Q: The target is conjugative transposon protein TraN from Flavobacteriaceae: MKKYINILTLIIVSVSMNGQTTNILDTIYANDTKNVALFFPEPIRQGITGLENFVFTYNREKEQYFGLLQAKQGKESNLLVININGAIFSYIVRYKAQLSKLNYFIPMTSSIGNEKPKVKDSIRLKLLKKRLITVRIIIKNSALIFSIEDNI

The starting design is a 72-residue minibinder: SIFKEFQELQDDMNDFFKERNKKGGYELDDEEQQKRFNELQERMYGFDPEEQQILMQFNSEEDYKKYLESQK

Computed backbone of the complex, before any changes:
């Protein structure tokens, strides 16, 4: 009993450390010969891919529960999807020539945020975007400073 | 027309998910839901993948045809 508790504690601490510093995102595979359909629990409000070799297509004018993902061979990226109820879904997307899964039924429990959009949530989202922009500026400025030092 | 057929598919998909969500996702027999969805998937994959990507973006057949003309 005590030996198993210590093992469980070690495993729990390891998982907690990983869960505190990084979220392991599920991976969706796509290619350029088939559409991979993602079916969300609510209609899609917005979908964004991180790189141009991934195309996520959804109807922007008519509410639709599903979007279509295609990929060209290239670097791994991400997909961010927001439902009309404010639920947020985030995935790693990767090219794979042979697909074993063409349909992904997305449960609400996969959401990394599940609050409905409100004025306060809109303000939170704007503040989050501000913080992300600030982090990008800091990183960019650090890279610029390094580049200037090398050239001088 | 291919546009009308895709619009009907989109509407049927929406109706399926609206009905499923309205009833808590499992108010219907899972076997009935699966059969209905399999039929919708067969219709969806009957379209060319590139056509699906284009058709998904339009809700007016006139706009769809204008887009096709602009790509020539």
């Amino acid at each position: 009993m005590k030996k198993y508790i210590n093992i469980l504690t070690l495993i729990i601490v390891s998982v907690s450390m990983n869960g505190q510093t990084t979220n392991i995102l599920d991976t969706i595979y796509a290619n350029d010969t088939k559409n991979v359909a993602l079916f969300f629990p609510e209609p899609i409000r917005q979908g964004i891919t991180g790189l141009e070799n991934f195309v996520f297509t959804y109807n922007r004018e008519k509410e639709q529960y599903f979007g279509l993902l295609q990929a060209k061979q290239g670097k791994e990226s991400n997909l961010l999807v927001i439902n009309i109820n404010g639920a947020i879904f985030s995935y790693i997307v990767r090219y794979k020539a042979q697909l074993s899964k063409l349909n992904y039924f997305i449960p609400m429990t996969s959401s990394i945020g599940n609050e409905k959009p409100k004025v306060k949530d809109s303000i939170r989202l704007k503040l989050l975007k501000k913080r992300l922009i600030t982090v990008r500026i800091i990183i960019k400025n650090s890279a610029l400073i390094f580049s200037i030092e090398d050239n001088i | 027309s291919i546009f009308k057929e895709f619009q009907e598919l989109q509407d049927d998909m929406n109706d399926f998910f609206k009905e499923r969500n309205k009833k808590g996702g499992y108010e219907l027999d899972d076997e009935e839901q699966q059969k209905r969805f399999n039929e919708l998937q067969e219709r969806m994959y009957g379209f060319d993948p590139e056509e699906q990507q284009i058709l998904m973006q339009f809700n007016s057949e006139e706009d769809y045809k204008k887009y096709l003309e602009s790509q020539k």

How does it sit?

A: Binder M13, F17, F37 and M44 cover an aromatic patch formed by target F39, Y65, F66 and F105. On the binder's third helix, M56 rests against target F66 and L68, while Q52 and Q53 hydrogen-bond to target N35. All structures and outcomes here are computed predictions, not measurements.

Q: The first step is Y45->F and Q53->D. Binder Y45, in helix 2, hydrogen-bonds to target L102 and N103, and Q53 to target N35 and T57. Any binding penalty?

A: Yes, a predicted penalty, so the start remains the baseline, the design being edited. F45 has no steady contact, and D53 keeps only the bond to target N35. Either loss could matter.

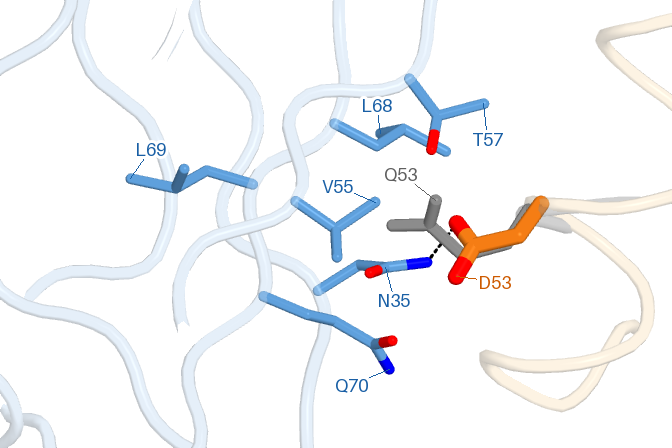
Q53->D near target N35, T57 and Q70, with the old side chain gray, the new orange and target residues blue. Here and below, any dashes link polar atoms that lie close in one sampled model; the text follows the consensus of the predictions, so the two can differ.

Q: Binder F17, in helix 1, touches target F39, Y65 and F105, and Q52 bonds to target N35. Gain, loss or no change from F17->M with Q52->R?

A: A predicted loss. The binder cannot be placed reliably, so contacts offer no explanation.

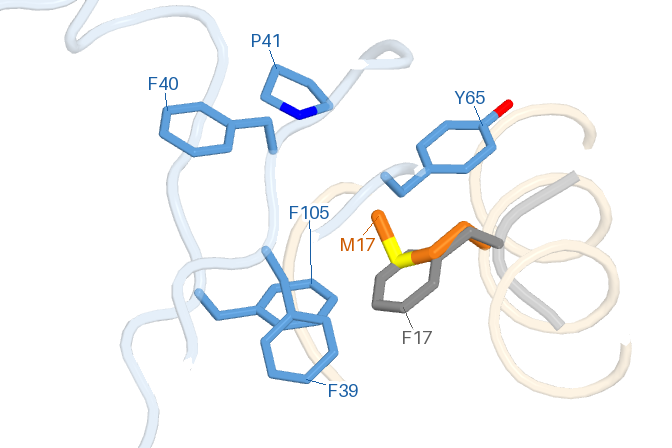
F17->M near target F39, Y65 and F105.

Q: What's the verdict on F17->Y, M44->Q and Q53->A? Binder F17 and M44 cover the aromatic patch, and Q53 bonds to target N35 and T57.

A: Unfavorable: weaker predicted binding. Y17 keeps the same partners, but Q44 and A53 only graze the target, suggesting that lost packing and hydrogen bonds are responsible.

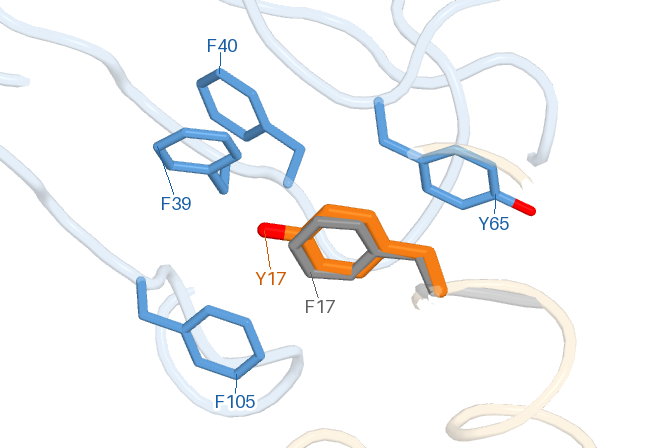
F17->Y near target F39, Y65 and F105.

Q: Binder D11 forms a salt bridge with target K62, Q52 bonds to target N35, and M56 nestles between target T57, F66 and L68. D11->A, Q52->F and M56->S: gain, loss or wash?

A: A large predicted loss, with no trustworthy placement. Serine may leave methionine's space unfilled, but that edit isn't isolated.

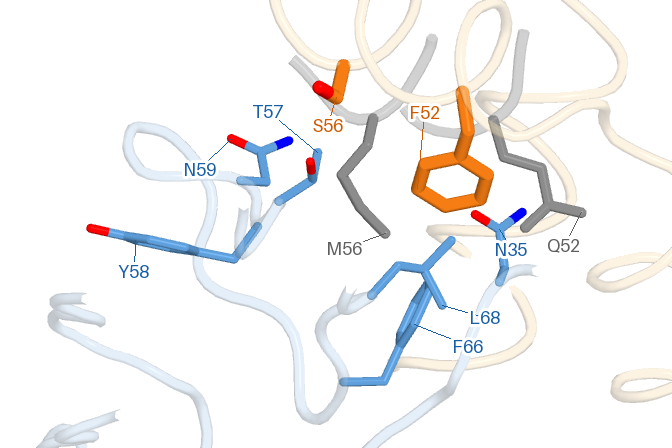
M56->S and Q52->F near target N35, F66 and L68.

Q: Any penalty from Q10->L, D11->S and Q41->F? The originals meet target Q64, K62 and N103, respectively.

A: Yes, binding is expected to weaken. The docking is uncertain, though losing polar partners is a plausible cause.

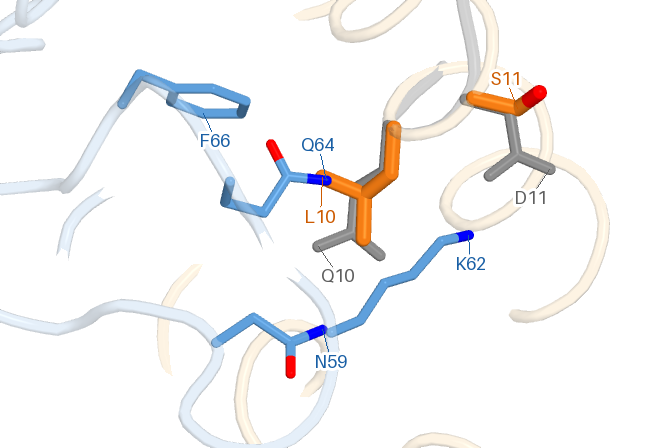
Q10->L and D11->S near target K62 and Q64.

Q: Binder K18 leans on target Y65, F37 on target F39 and F105, and P49's backbone bonds to target N35. Gain, loss or no change from K18->W, F37->L and P49->N?

A: A computed loss, without a dependable structure to say why.

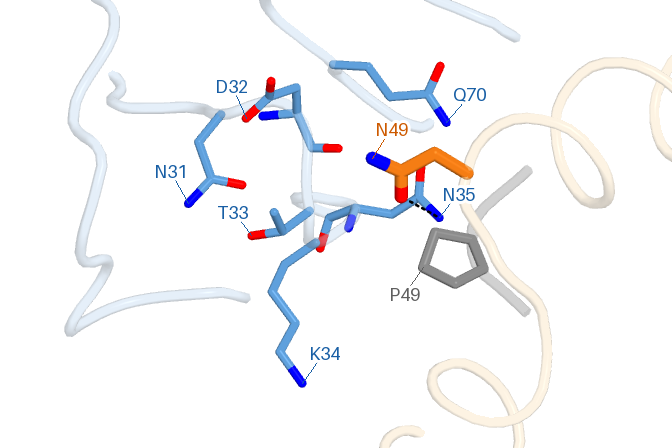
P49->N near target K34, N35 and Q70.

Q: What's the verdict on D11->K, F17->Y and K72->E? Binder D11 pairs with target K62, F17 covers the aromatic patch, and K72 has no steady partner.

A: Unfavorable in the prediction, with the placement unresolved. K11 might repel target K62.

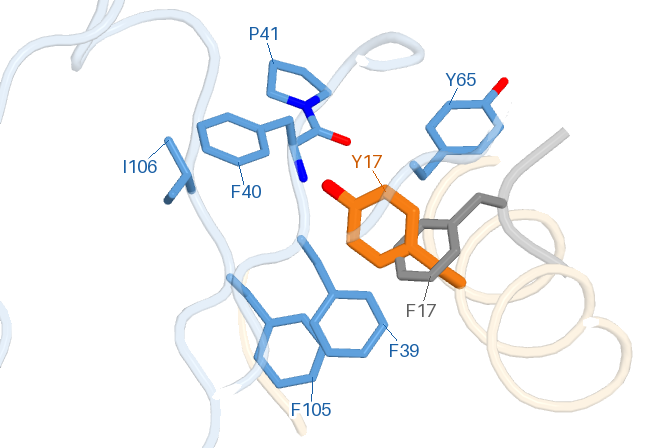
F17->Y near target F39, Y65 and F105.

Q: And F17->Y with Q53->E, changing that aromatic contact and the bonds to target N35 and T57: gain, loss or wash?

A: A large predicted loss. No reliable arrangement emerges, so the cause stays open.

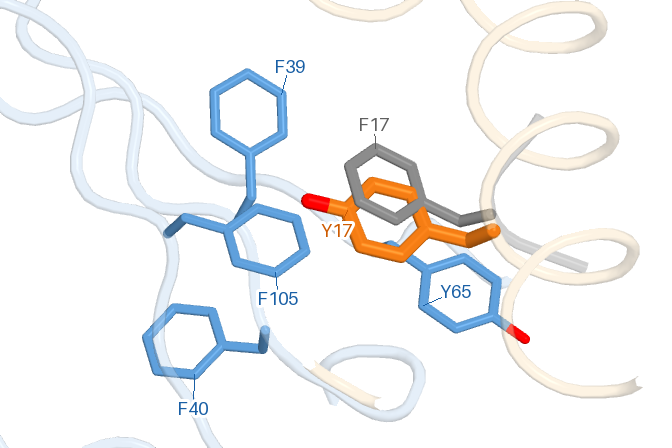
F17->Y beside target F39, F40, Y65 and F105.

Q: Binder N21, in helix 1, bonds to the backbone of target P41, and Y45 to target L102 and N103. Any penalty from N21->L with Y45->E?

A: None; it's a large predicted bonus, and this becomes the baseline. L21 lies against target P41 and Y65, while E45 has no steady partner. The binder shifts, and its N14 gains hydrogen bonds to target Q64 and the backbone of Y65. Leucine plausibly suits the nonpolar faces of the proline and tyrosine rings, though either edit could drive the shift.

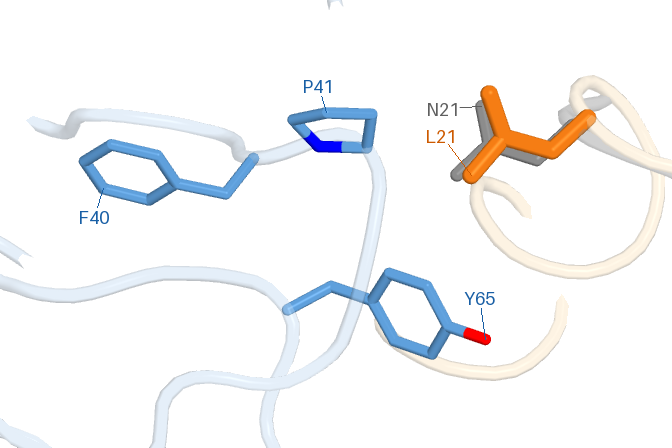
N21->L near target F40, P41 and Y65.

Q: Binder K18 now forms a salt bridge with target E63 besides touching Y65, and loop residue F58 brushes target N59. Gain, loss or no change from K18->W with F58->I?

A: A large computed loss, with no settled placement. Tryptophan cannot make that salt bridge, which may contribute.

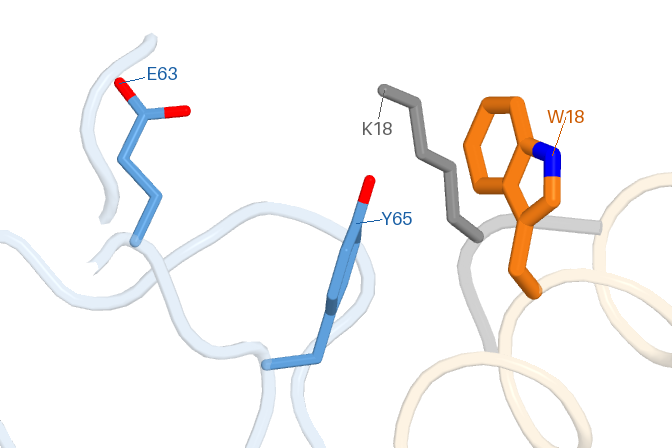
K18->W near target E63 and Y65.

Q: What's the verdict on Q53->L with N59->D? Binder Q53 bonds to target N35 and T57; the binder's loop residue N59 bonds to the target's own N59 and touches target E61.

A: Unfavorable: weaker modelled binding. L53 contacts target N35, L68 and Q70 without hydrogen bonds, and D59 puts a negative charge beside target E61. Both could hurt.

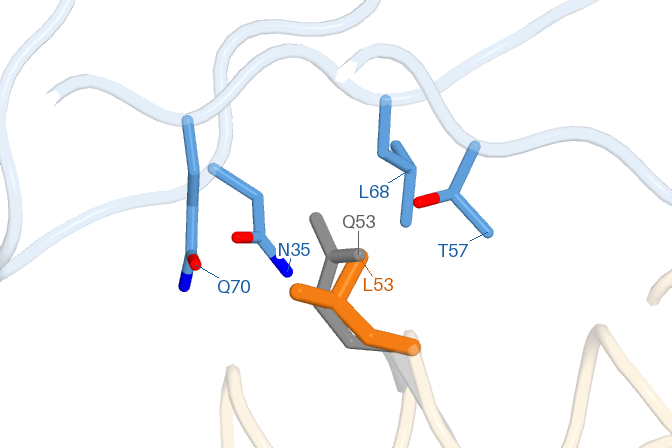
Q53->L near target N35, T57, L68 and Q70.

Q: Binder K18 meets target E63 and Y65, and M56 fits against target T57, F66 and L68. Quick check on K18->N with M56->F: gain, loss or wash?

A: A large predicted loss, and the docking is unclear. Asparagine lacks lysine's charge, and a rigid ring may not fit where flexible methionine does.

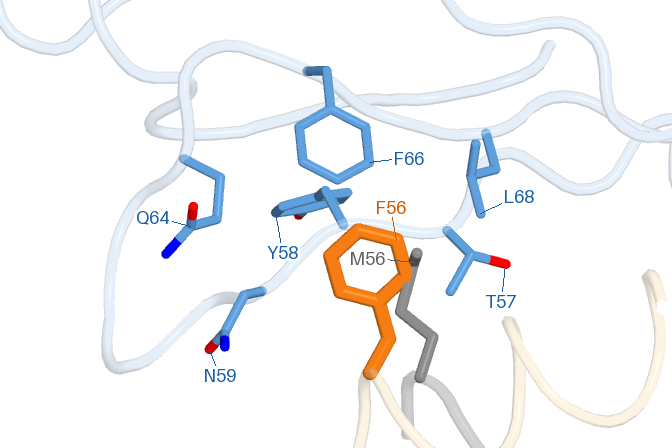
M56->F near target T57, F66 and L68.

Q: Binder Y26, in a loop, bonds to the backbone of target F39 and touches target F105 and I106; Q52 bonds to target N35. Any penalty from Y26->E with Q52->M?

A: Yes, a large predicted one. E26 has no steady contact, M52 trades its hydrogen bond for packing against target N35 and L68, and the binder shifts, losing some helix 1 hydrogen bonds. Removing a ring from the aromatic patch may be part of the cost.

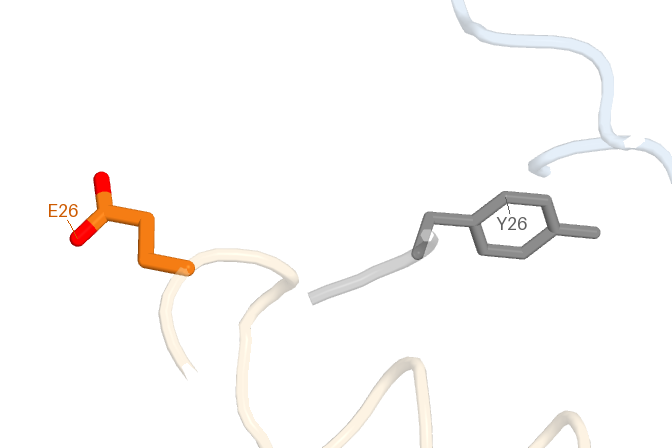
Y26->E, with no target residue close enough to draw.

Q: Binder Q41, in helix 2, bonds to target N103, and P49, in helix 3, bonds through its backbone to target N35. Gain, loss or no change from Q41->E with P49->A?

A: A predicted gain, and both edits join the baseline. Both bonds persist, and A49 adds packing against target K34. That may help, although the edits' contributions can't be separated.

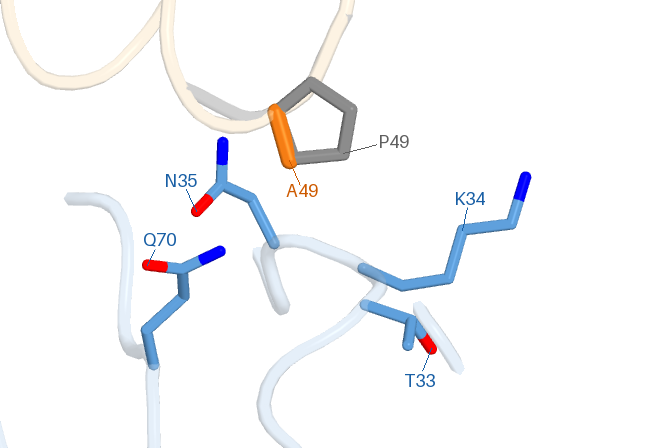
P49->A near target K34 and N35.

Q: What's the verdict on F17->M, L28->P and E50->D? Binder F17 covers the aromatic patch, loop residue L28 touches target F105, and E50, in helix 3, has no steady partner.

A: Favorable: stronger predicted binding, so all three carry forward. M17 keeps the aromatic partners, P28 only skims target F105, and D50 hydrogen-bonds to target Q70, a possible source of the gain. F17->M also appears in an earlier losing pair, so its companions or the baseline apparently matter.

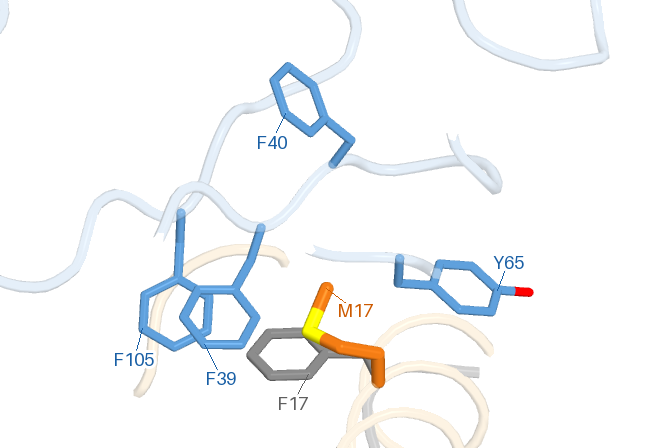
F17->M near target F39, Y65 and F105.

Q: Binder Q7, in helix 1, bonds to target K62, and A49 meets target K34 and N35. Q7->N with A49->Y: gain, loss or wash?

A: A predicted wash, so the baseline stays. N7 keeps its bond and Y49 spreads across target N31 to N35 and Q70, but binder Q53 loses its bonds to target N35 and T57. These changes may cancel.

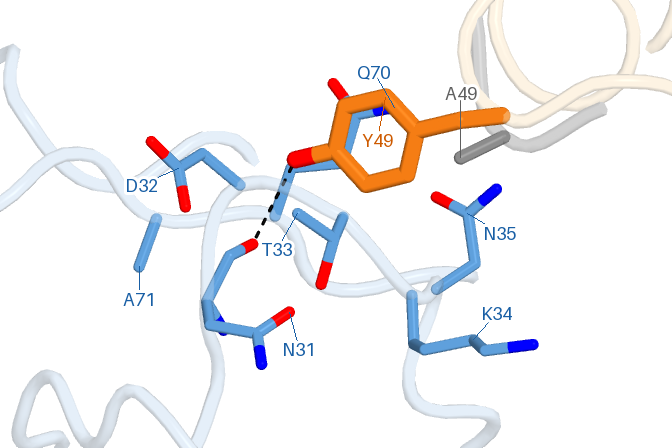
A49->Y near target N31 to N35 and Q70.

Q: Any penalty from Q53->G with N59->D? Binder Q53 bonds to target N35, T57 and the backbone of L68, and binder N59 meets target N59 and E61.

A: Yes, a computed penalty. G53 hardly reaches the target, and D59 again sits near target E61. Lost hydrogen bonds and charge repulsion are both plausible causes.

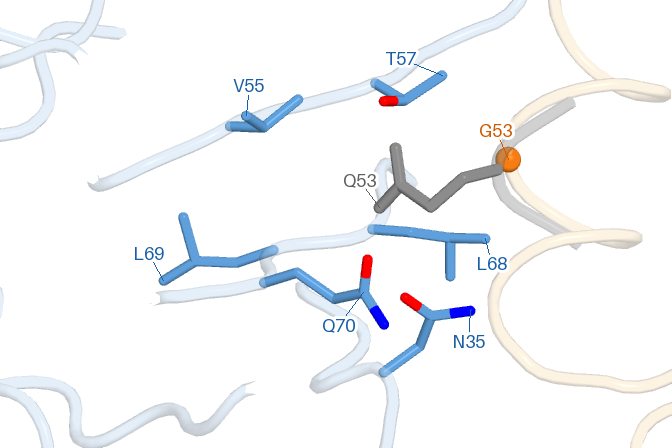
Q53->G near target N35, T57 and L68.

Q: Which design comes out best overall?

A: The one carrying F17->M, N21->L, L28->P, Q41->E, Y45->E, P49->A and E50->D, predicted to bind far better than the start: SIFKEFQELQDDMNDFMKERLKKGGYEPDDEEQQKRFNELEERMEGFDADEQQILMQFNSEEDYKKYLESQK

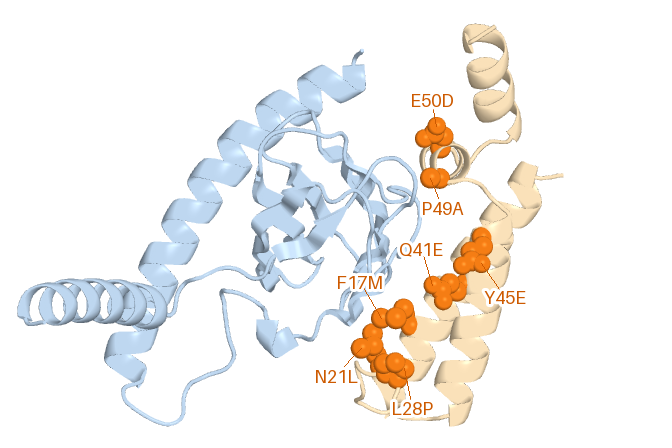
The final complex, with the target pale blue, the binder pale orange and changed side chains as orange spheres.

Q: What does this target want from a binder?

A: The predictions favor hydrophobic cover for target F39, Y65, F66 and F105, supplied by binder M13, F16, M17, L21, F37, M44 and M56, with Y26 alongside on target P107. Around that they favor matched polar partners: binder D11 and K18 opposite target K62 and E63, binder N14 bonding to target Q64 and Y65, binder E41 and D50 to target N103 and Q70, and binder Q52 and Q53 to target N35.

They disfavor replacing binder Q53, M56, K18 or D11, putting tyrosine at 17 or glutamate at 26, and placing an acid at 59 beside target E61. Every step combines edits, so each single-position preference remains an inference.